Designing an antibody against a Blautia helix-turn-helix protein

How does an antibody grip a small helical surface where aromatic rings lie among charged and hydrogen-bonding groups? It must cover the greasy parts while giving buried polar atoms partners to replace water. The target here is a helix-turn-helix domain-containing protein from Blautia. All structures and binding outcomes below are computed, with no experimental measurements behind them.

Target: MAKYKAQITEMDIEIIKKMAANDMNVTQTALGLNYHRNTVVYHLEKIERITGHNPYSFYGLVELISKFG

Starting antibody Fv: VH: EVKLEESGGGLVQAGGSMKLSCVASGFTFSKHAFNWVRQSPEKGLEWVAEIWNKRNNYATHYAESVKGRFSISRDDSRSTVYLQMNNLRAEDTGIYYCTRDSIVNPLTMDYWGQGTSVTVSS VL: DIVLTQSPASLAVSPGQRATISCRPSESVTEDGVNFLNWFQQKPGQPPKLLIYAGSNLESGVPARFTGSGSGTDFSLNIHPMEEDDIAMYFCQQSISTSYTFGGGTKLEIK

Predicted starting complex, target first:
């Protein structure tokens, strides 16, 4: 758990929370952040690679929010 | 060795249909997203379509110029990407490349096939 | 769509000298400190080959004489020292938008 925190940025955490708030919808998440969709995709792929949890899925987001939320 | 091998190109009349295939080997196909990119002397390099992996619900996106006419698909069990092209036009003529997206560096076309030639005659 | 304007369209550079190719997106391709700008090399009869990703990162197996720099709407590919093996077309490409686009290309020749 501690090994992830140095690599996960505040923007990553904000994206995780917005994914949960937007029912795992990448486009809605990007609109809510005023970012391009592919910026959000870039961060979601990085988050999964670093943490091993799938931020596109319900169970993955539950794990991510409990760790970083 | 990473390999992407396109096939299915050739000569087709305007209004016709054609299906391209891209067979992949040397890497874990199911983890990657893929694209079709075409090239012509008149328009240069032009992205055509993308298809994402299972984790991203196999989401697809298309260039406006082909939307409604082209359909990208994949069969992970056969490590193959397809491009169904309908209602072909002269401006669809070009070399069609299959590309993969990098896992480590997302949104980066890190490997390209040799391409397959498509010629649309009037 | 984001238009990528490359300049010059063609240049000739003496071996050992510096070649500089510009790419100017019509809107910023940098977001949250990430540059969504790639560079490709294409030699005759071959597919494009990735050189630089995310503005400045060198792809594995690409010689260190290739350097990418810039951000936002102003990017450069620098080749120093220029070698005959570098004769090719060079394209920039943005990946911030799902309607990915490429620059028109720059033809690099030996002077």
């Amino acid at each position: 758990m501690a090994k992830y925190k140095a690599q996960i940025t505040e923007m990553d955490i904000e994206i995780i929370k917005k994914m949960a708030a937007n029912d795992m919808n990448v486009t809605q998440t990007a609109l809510g952040l005023n970012y391009h969709r592919n910026t959000v995709v870039y961060h979601l792929e990085k988050i999964e690679r670093i943490t091993g949890h799938n931020p596109y899925s319900f169970y993955g987001l539950v794990e991510l929010i409990s760790k970083f939320g | 060795e990473v390999k992407l091998e396109e096939s299915g190109g050739g000569l087709v009349q305007a209004g016709g249909s054609m299906k391209l295939s891209c067979v992949a080997s040397g890497f874990t196909f199911s983890k990657h997203a893929f694209n079709w990119v075409r090239q012509s002397p008149e328009k240069g390099l032009e992205w055509v379509a993308e298809i994402w992996n299972k984790r991203n619900n196999y989401a697809t996106h298309y260039a406006e110029s082909v939307k409604g006419r082209f359909s990208i698909s994949r069969d992970d069990s056969r490590s193959t990407v397809y491009l169904q092209m309908n209602n072909l036009r002269a401006e669809d003529t070009g070399i069609y490349y299959c590309t993969r997206d990098s896992i480590v560096n997302p949104l980066t076309m890190d490997y390209w096939g040799q391409g397959t030639s498509v010629t649309v005659s009037s | 769509d984001i238009v990528l304007t490359q300049s010059p369209a063609s240049l000739a550079v003496s071996p050992g000298q510096r070649a500089t190719i510009s790419c100017r997106p019509s809107e910023s391709v940098t977001e949250d400190g990430v540059n969504f700008l790639n560079w490709f090399q294409q030699k005759p009869g071959q597919p494009p080959k990735l050189l630089i990703y995310a503005g400045s990162n060198l792809e594995s197996g690409v010689p260190a004489r290739f350097t990418g720099s810039g951000s936002g709407t102003d990017f450069s590919l620098n080749i120093h020292p220029m070698e005959e093996d570098d004769i090719a077309m060079y394209f920039c490409q943005q990946s911030i938008s799902t309607s990915y686009t490429f620059g028109g290309g720059t033809k690099l020749e030996i002077k």

Numbering runs sequentially along each chain. Antibody residues are marked VH or VL; unmarked residues are the target's. Each design is compared with the template, the best design so far.

1. Problem: VL Val34 rests on Tyr42, VL Phe36 on Asn38, Thr39 and Tyr42, and VL Ile96 on His36. Is a design with VL V34Y, F36Y and I96V predicted to bind worse than the template? Solution: Yes, far worse. No reliable pose emerges, so the contacts cannot show which substitution is responsible.

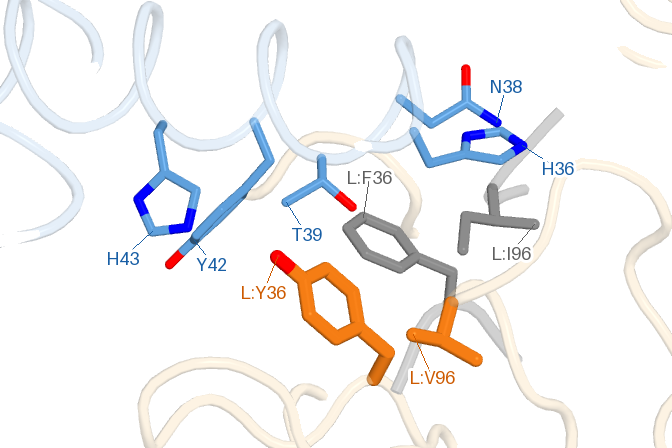
VL F36Y and I96V near His36, Asn38, Thr39, Tyr42 and His43, with old side chains gray, new ones orange and target residues blue. In every panel, a dashed line is a polar contact in that particular model; the text goes by what most predictions agree on, which may be fewer bonds.

2. Problem: VL Asp32, in CDR-L1, lies against Met11 and Tyr35 and hydrogen-bonds to His43. Does VL D32A reduce predicted binding? Solution: No, it increases it, and this becomes the template. Alanine touches all three residues and bonds to His43 through its backbone, probably sparing the cost of stripping water from a carboxylate.

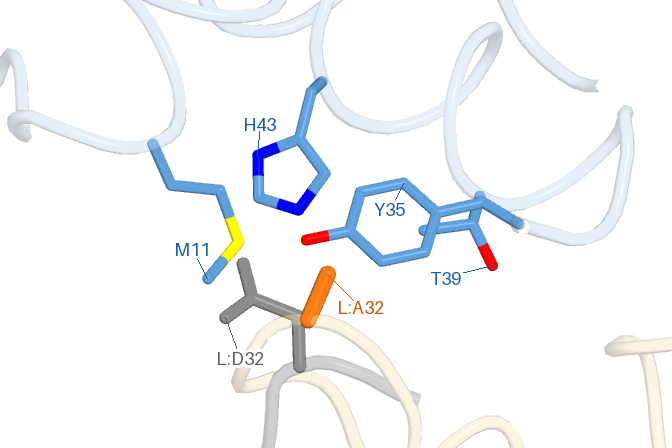
VL D32A with Met11, Tyr35, Thr39 and His43.

3. Problem: VH Ile103, in CDR-H3, has no lasting target contact. Does VH I103F tighten or loosen the modelled complex? Solution: Neither, and the template stays. Phenylalanine leans on Arg49 and makes a backbone hydrogen bond to it, but VH Val104 loses its own, so the changes may cancel.

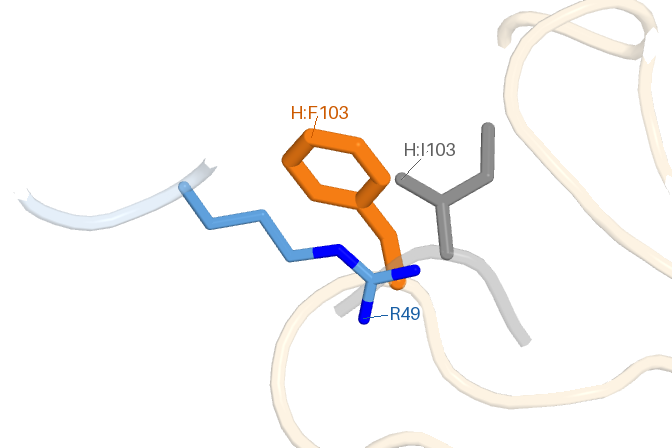
VH I103F beside Arg49.

4. Problem: VL Ile96, in CDR-L3, sits against His36. What does VL I96V do to predicted affinity? Solution: It lowers it. Valine still reaches His36 but, one carbon smaller, probably covers the ring less well.

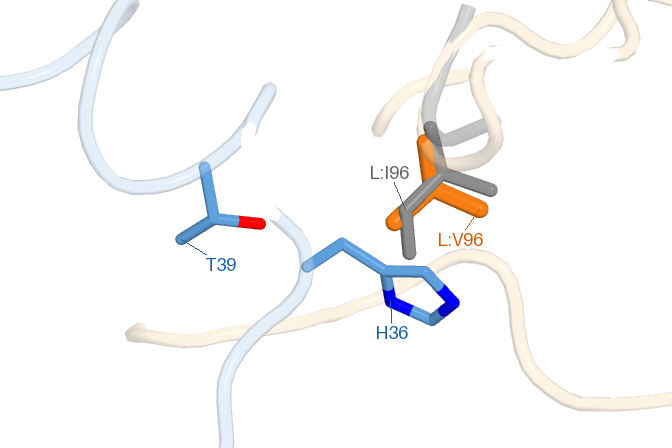
VL I96V with His36 and Thr39.

5. Problem: VH Arg55, in CDR-H2, forms salt bridges with Glu45 and Glu48 and touches Tyr56; VL Ile96 meets His36. Do VH R55K and VL I96T strengthen or weaken the predicted complex? Solution: They weaken it. Lysine keeps arginine's contacts, while threonine only grazes His36 and Asn38, making lost packing at VL 96 the likelier cause.

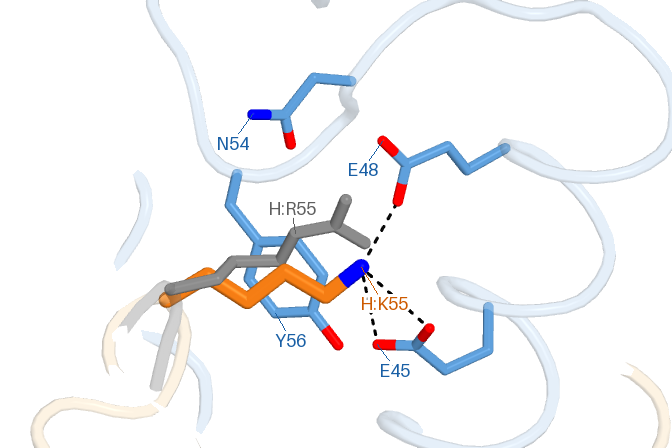
VH R55K with Glu45, Glu48, Asn54 and Tyr56.

6. Problem: VH Leu107 contacts Asn38 and Tyr42, and VL Val34 contacts Tyr42. Is the design with VH L107Y and VL V34D expected to bind worse? Solution: Yes, worse. The tyrosine trades Tyr42 for Val41, the aspartate adds a hydrogen bond to His43, and VL Tyr100 loses its bond to Asn38. A poorer nonpolar setting for Tyr42 may outweigh the new bond.

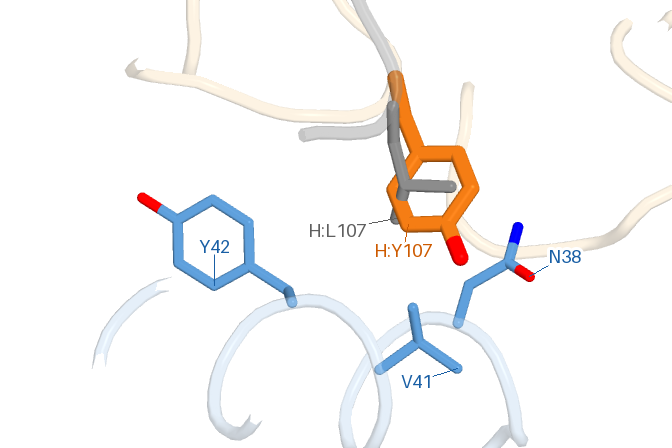
VH L107Y with Asn38, Val41 and Tyr42.

7. Problem: VH Asn56 only brushes Arg37, Glu45 and Tyr56, VL Thr98 brushes Asn38, and VH Ile103 has no steady partner. Do VH N56L, VH I103F and VL T98D reduce predicted binding? Solution: No, they increase it, and all three enter the template. Leucine settles against Tyr56, while phenylalanine skims Arg49 and aspartate skims Arg37 and Asn38. Nonpolar cover for Tyr56 and a negative charge near Arg37 could both help, but neither is tested alone.

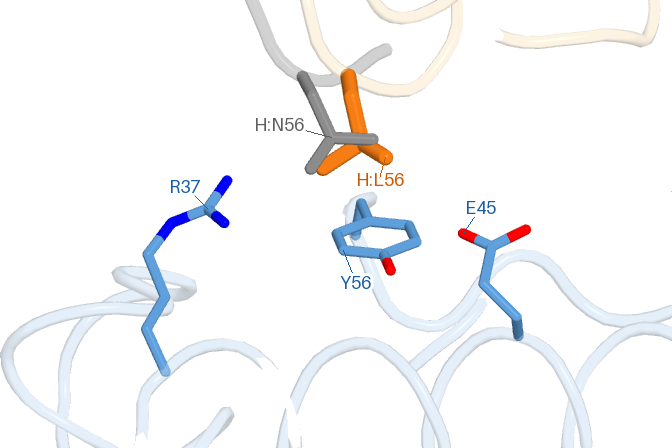
VH N56L with Arg37, Glu45 and Tyr56.

8. Problem: VH Phe103 lightly touches Arg49, and the backbone of VL Ser97 hydrogen-bonds to Asn38. Do VH F103I and VL S97A tighten or loosen the modelled complex? Solution: Neither, so the template stays. Both contacts survive, the latter presumably because a backbone bond needs no serine hydroxyl.

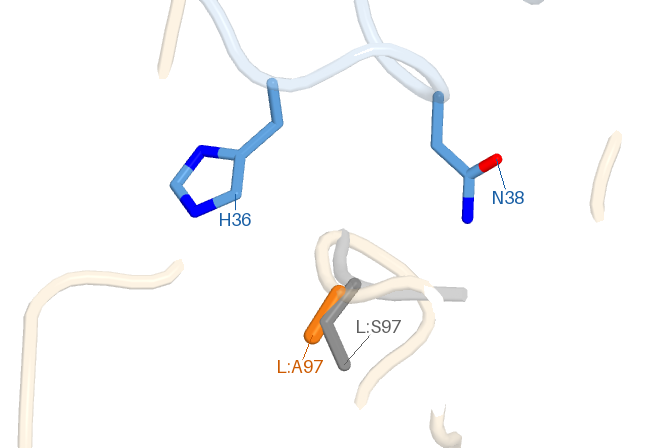
VL S97A with His36 and Asn38.

9. Problem: VH Arg55 pairs with Glu45 and Glu48 and lies against Asn54 and Tyr56. What does VH R55L do to predicted affinity? Solution: It leaves it about the same, and arginine stays. Leucine gives up both salt bridges yet still contacts Glu48, Asn54 and Tyr56, suggesting that packing matters more here than charge.

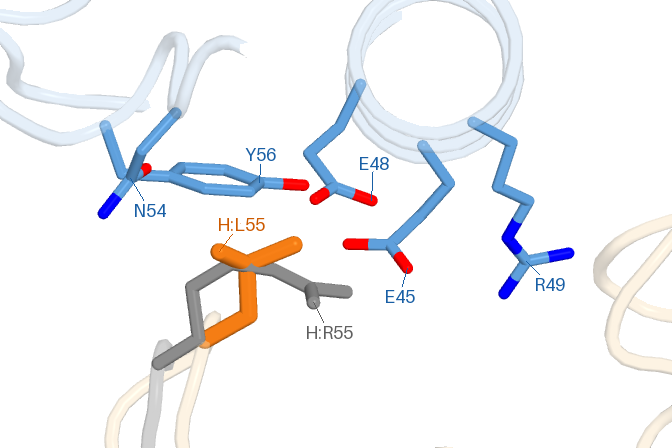
VH R55L with Glu45, Glu48, Arg49, Asn54 and Tyr56.

10. Problem: VL Glu31 nestles against Tyr35, His36 and Thr39, hydrogen-bonding to Thr39 and to both the side chain and backbone of His36. Does VL E31S strengthen or weaken the predicted complex? Solution: It weakens it greatly. Serine retains only Thr39, apparently too short to span the network that glutamate builds.

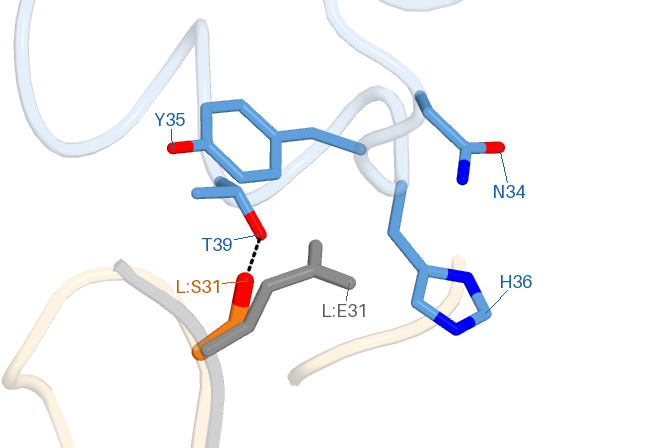
VL E31S with Asn34, Tyr35, His36 and Thr39.

11. Problem: VH Leu107 touches Asn38 and Tyr42, VL Phe36 touches Thr39 and Tyr42, and VL Ile96 touches His36. Is a design with VH L107Y, VL F36Y and VL I96T predicted to bind worse? Solution: Yes, far worse, with no trustworthy pose. Both designs carrying VL F36Y end this way, hinting that its hydroxyl fits poorly, though other substitutions accompany it each time.

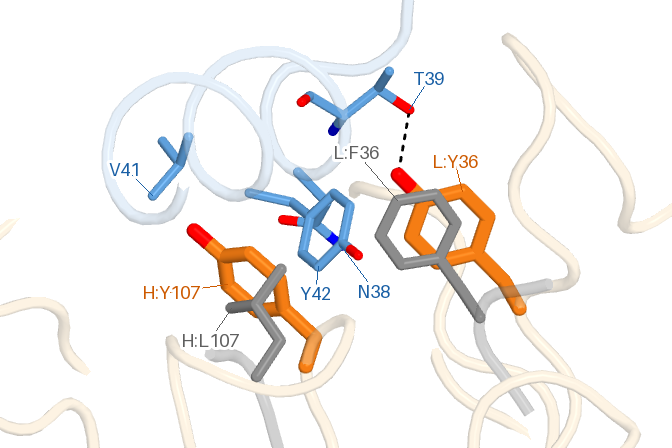
VL F36Y and VH L107Y with Asn38, Thr39, Val41 and Tyr42.

12. Problem: VH Val104 grazes Arg49, and VL Ile96 covers His36. Do VH V104Q and VL I96N reduce predicted binding? Solution: Yes, they reduce it. Glutamine makes a backbone bond to Arg49, but asparagine scarcely reaches His36, and VL Glu31 loses a bond to that histidine. Disturbance around His36 plausibly dominates.

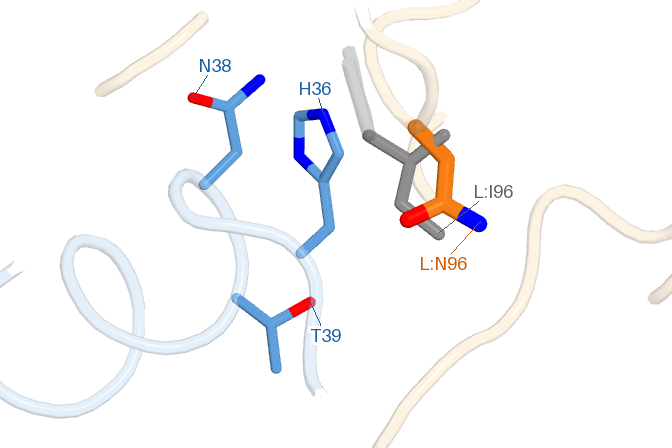
VL I96N with His36, Asn38 and Thr39.

13. Problem: VL Glu31 bonds to His36 and Thr39, VL Val34 meets Tyr42, and VL Ile96 meets His36. Do VL E31L, V34K and I96R tighten or loosen the modelled complex? Solution: They loosen it sharply, leaving no dependable pose. Leucine cannot supply glutamate's hydrogen bonds, and two long cations replace nonpolar contacts; any of these could contribute.

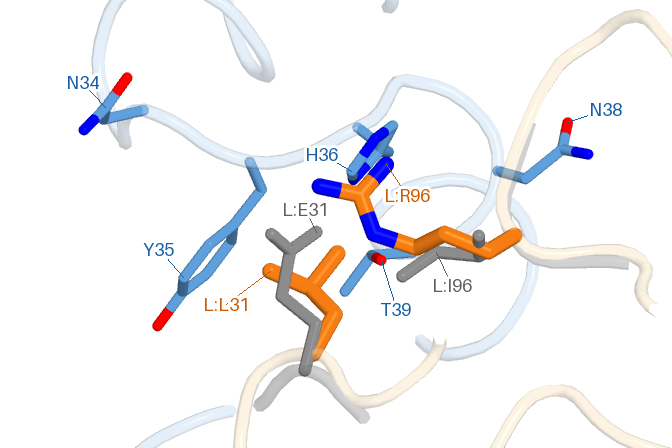
VL E31L and I96R laid onto the template's pose, with Asn34, Tyr35, His36, Asn38 and Thr39.

14. Problem: VH Ala33, in CDR-H1, makes no stable contact, while VH Trp52 rests on Val41. What do VH A33Y and W52R do to predicted affinity? Solution: They raise it, and both join the template. Tyrosine takes over Val41 and hydrogen-bonds to Glu45, while arginine bonds to Asn38. These gains seem to outweigh the loss of the VH Arg55 bridge to Glu45 and the VL Tyr100 bond to Asn38, though the credit cannot be divided.

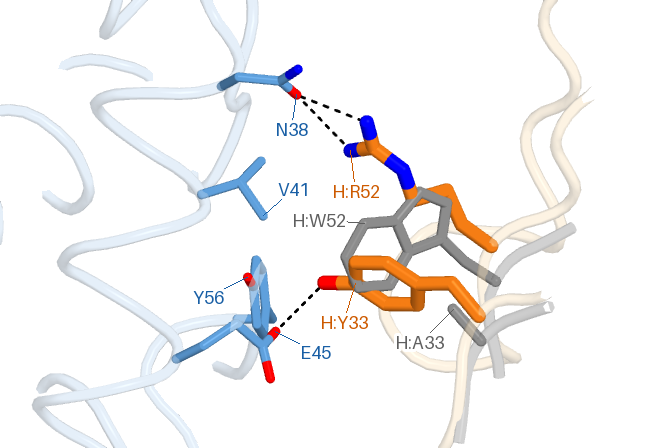
VH W52R and A33Y with Asn38, Val41, Glu45 and Tyr56.

15. Problem: VH Arg52 bonds to Asn38, VH Arg55 engages Glu48, Asn54 and Tyr56, and VL Glu31 bonds to His36 and Thr39. Do VH R52L, VH R55H and VL E31M strengthen or weaken the predicted complex? Solution: They weaken it severely. Leucine lets go of Asn38, histidine keeps a hydrogen bond to Glu48, and methionine fills glutamate's place without its bonds. Given design 10, that last loss is a likely contributor.

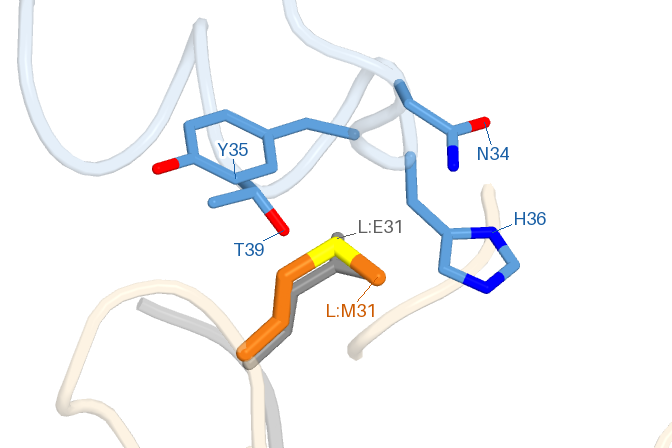
VL E31M with Asn34, Tyr35, His36 and Thr39.

16. Problem: VH Phe103 now lies against Arg49 and bonds to it through its backbone. Is the VH F103I design predicted to bind worse? Solution: No, the two are comparable, and phenylalanine stays. Isoleucine loses steady contact with Arg49, so that interaction appears to add little.

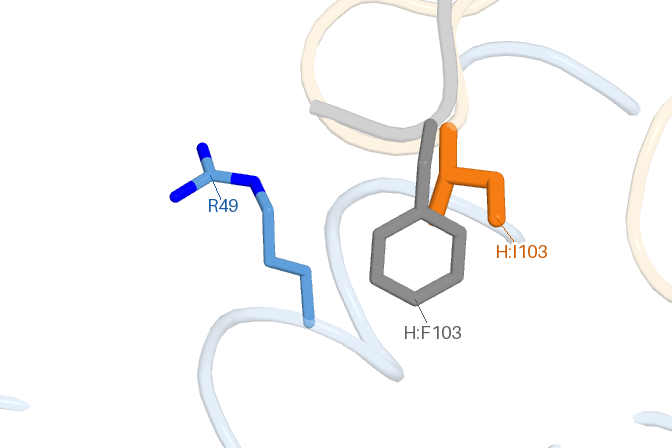
VH F103I beside Arg49.

The best design overall is design 14, carrying VH A33Y, W52R, N56L and I103F with VL D32A and T98D. It is predicted to bind far better than the start, with a confidently modelled interface in which VL Asp98 forms a salt bridge with Arg37.

Final design: VH: EVKLEESGGGLVQAGGSMKLSCVASGFTFSKHYFNWVRQSPEKGLEWVAEIRNKRLNYATHYAESVKGRFSISRDDSRSTVYLQMNNLRAEDTGIYYCTRDSFVNPLTMDYWGQGTSVTVSS VL: DIVLTQSPASLAVSPGQRATISCRPSESVTEAGVNFLNWFQQKPGQPPKLLIYAGSNLESGVPARFTGSGSGTDFSLNIHPMEEDDIAMYFCQQSISDSYTFGGGTKLEIK

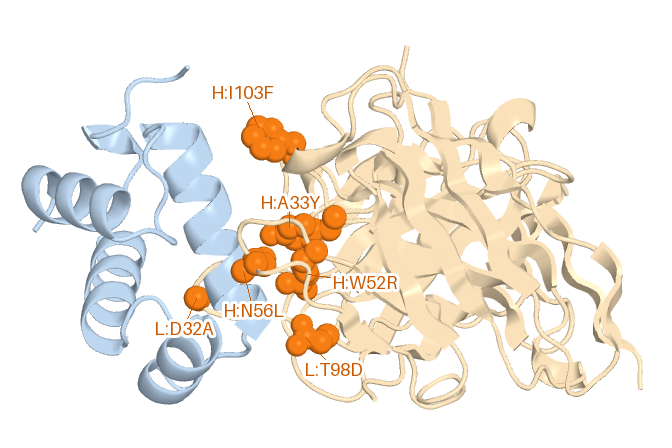
The final complex, with the target pale blue, the antibody pale orange and side chains that differ from the start as orange spheres.

What does this target want? The predictions favor glutamate at VL 31 to hydrogen-bond with His36 and Thr39, isoleucine at VL 96 to cover His36, and small, uncharged alanine at VL 32 beside Met11 and Tyr35. On evidence from combined substitutions, they also favor keeping nonpolar VL Val34, VL Phe36 and VH Leu107 around Asn38 and Tyr42. VH Tyr33 with Arg52 suits Val41, Glu45 and Asn38, while VH Leu56 with VL Asp98 suits Tyr56 and Arg37. VH 55, VH 103 and VL 97 tolerate some change. Avoid removing the VL 31 carboxylate or making VL 96 smaller or polar, and be wary of adding bulk or charge around Tyr42.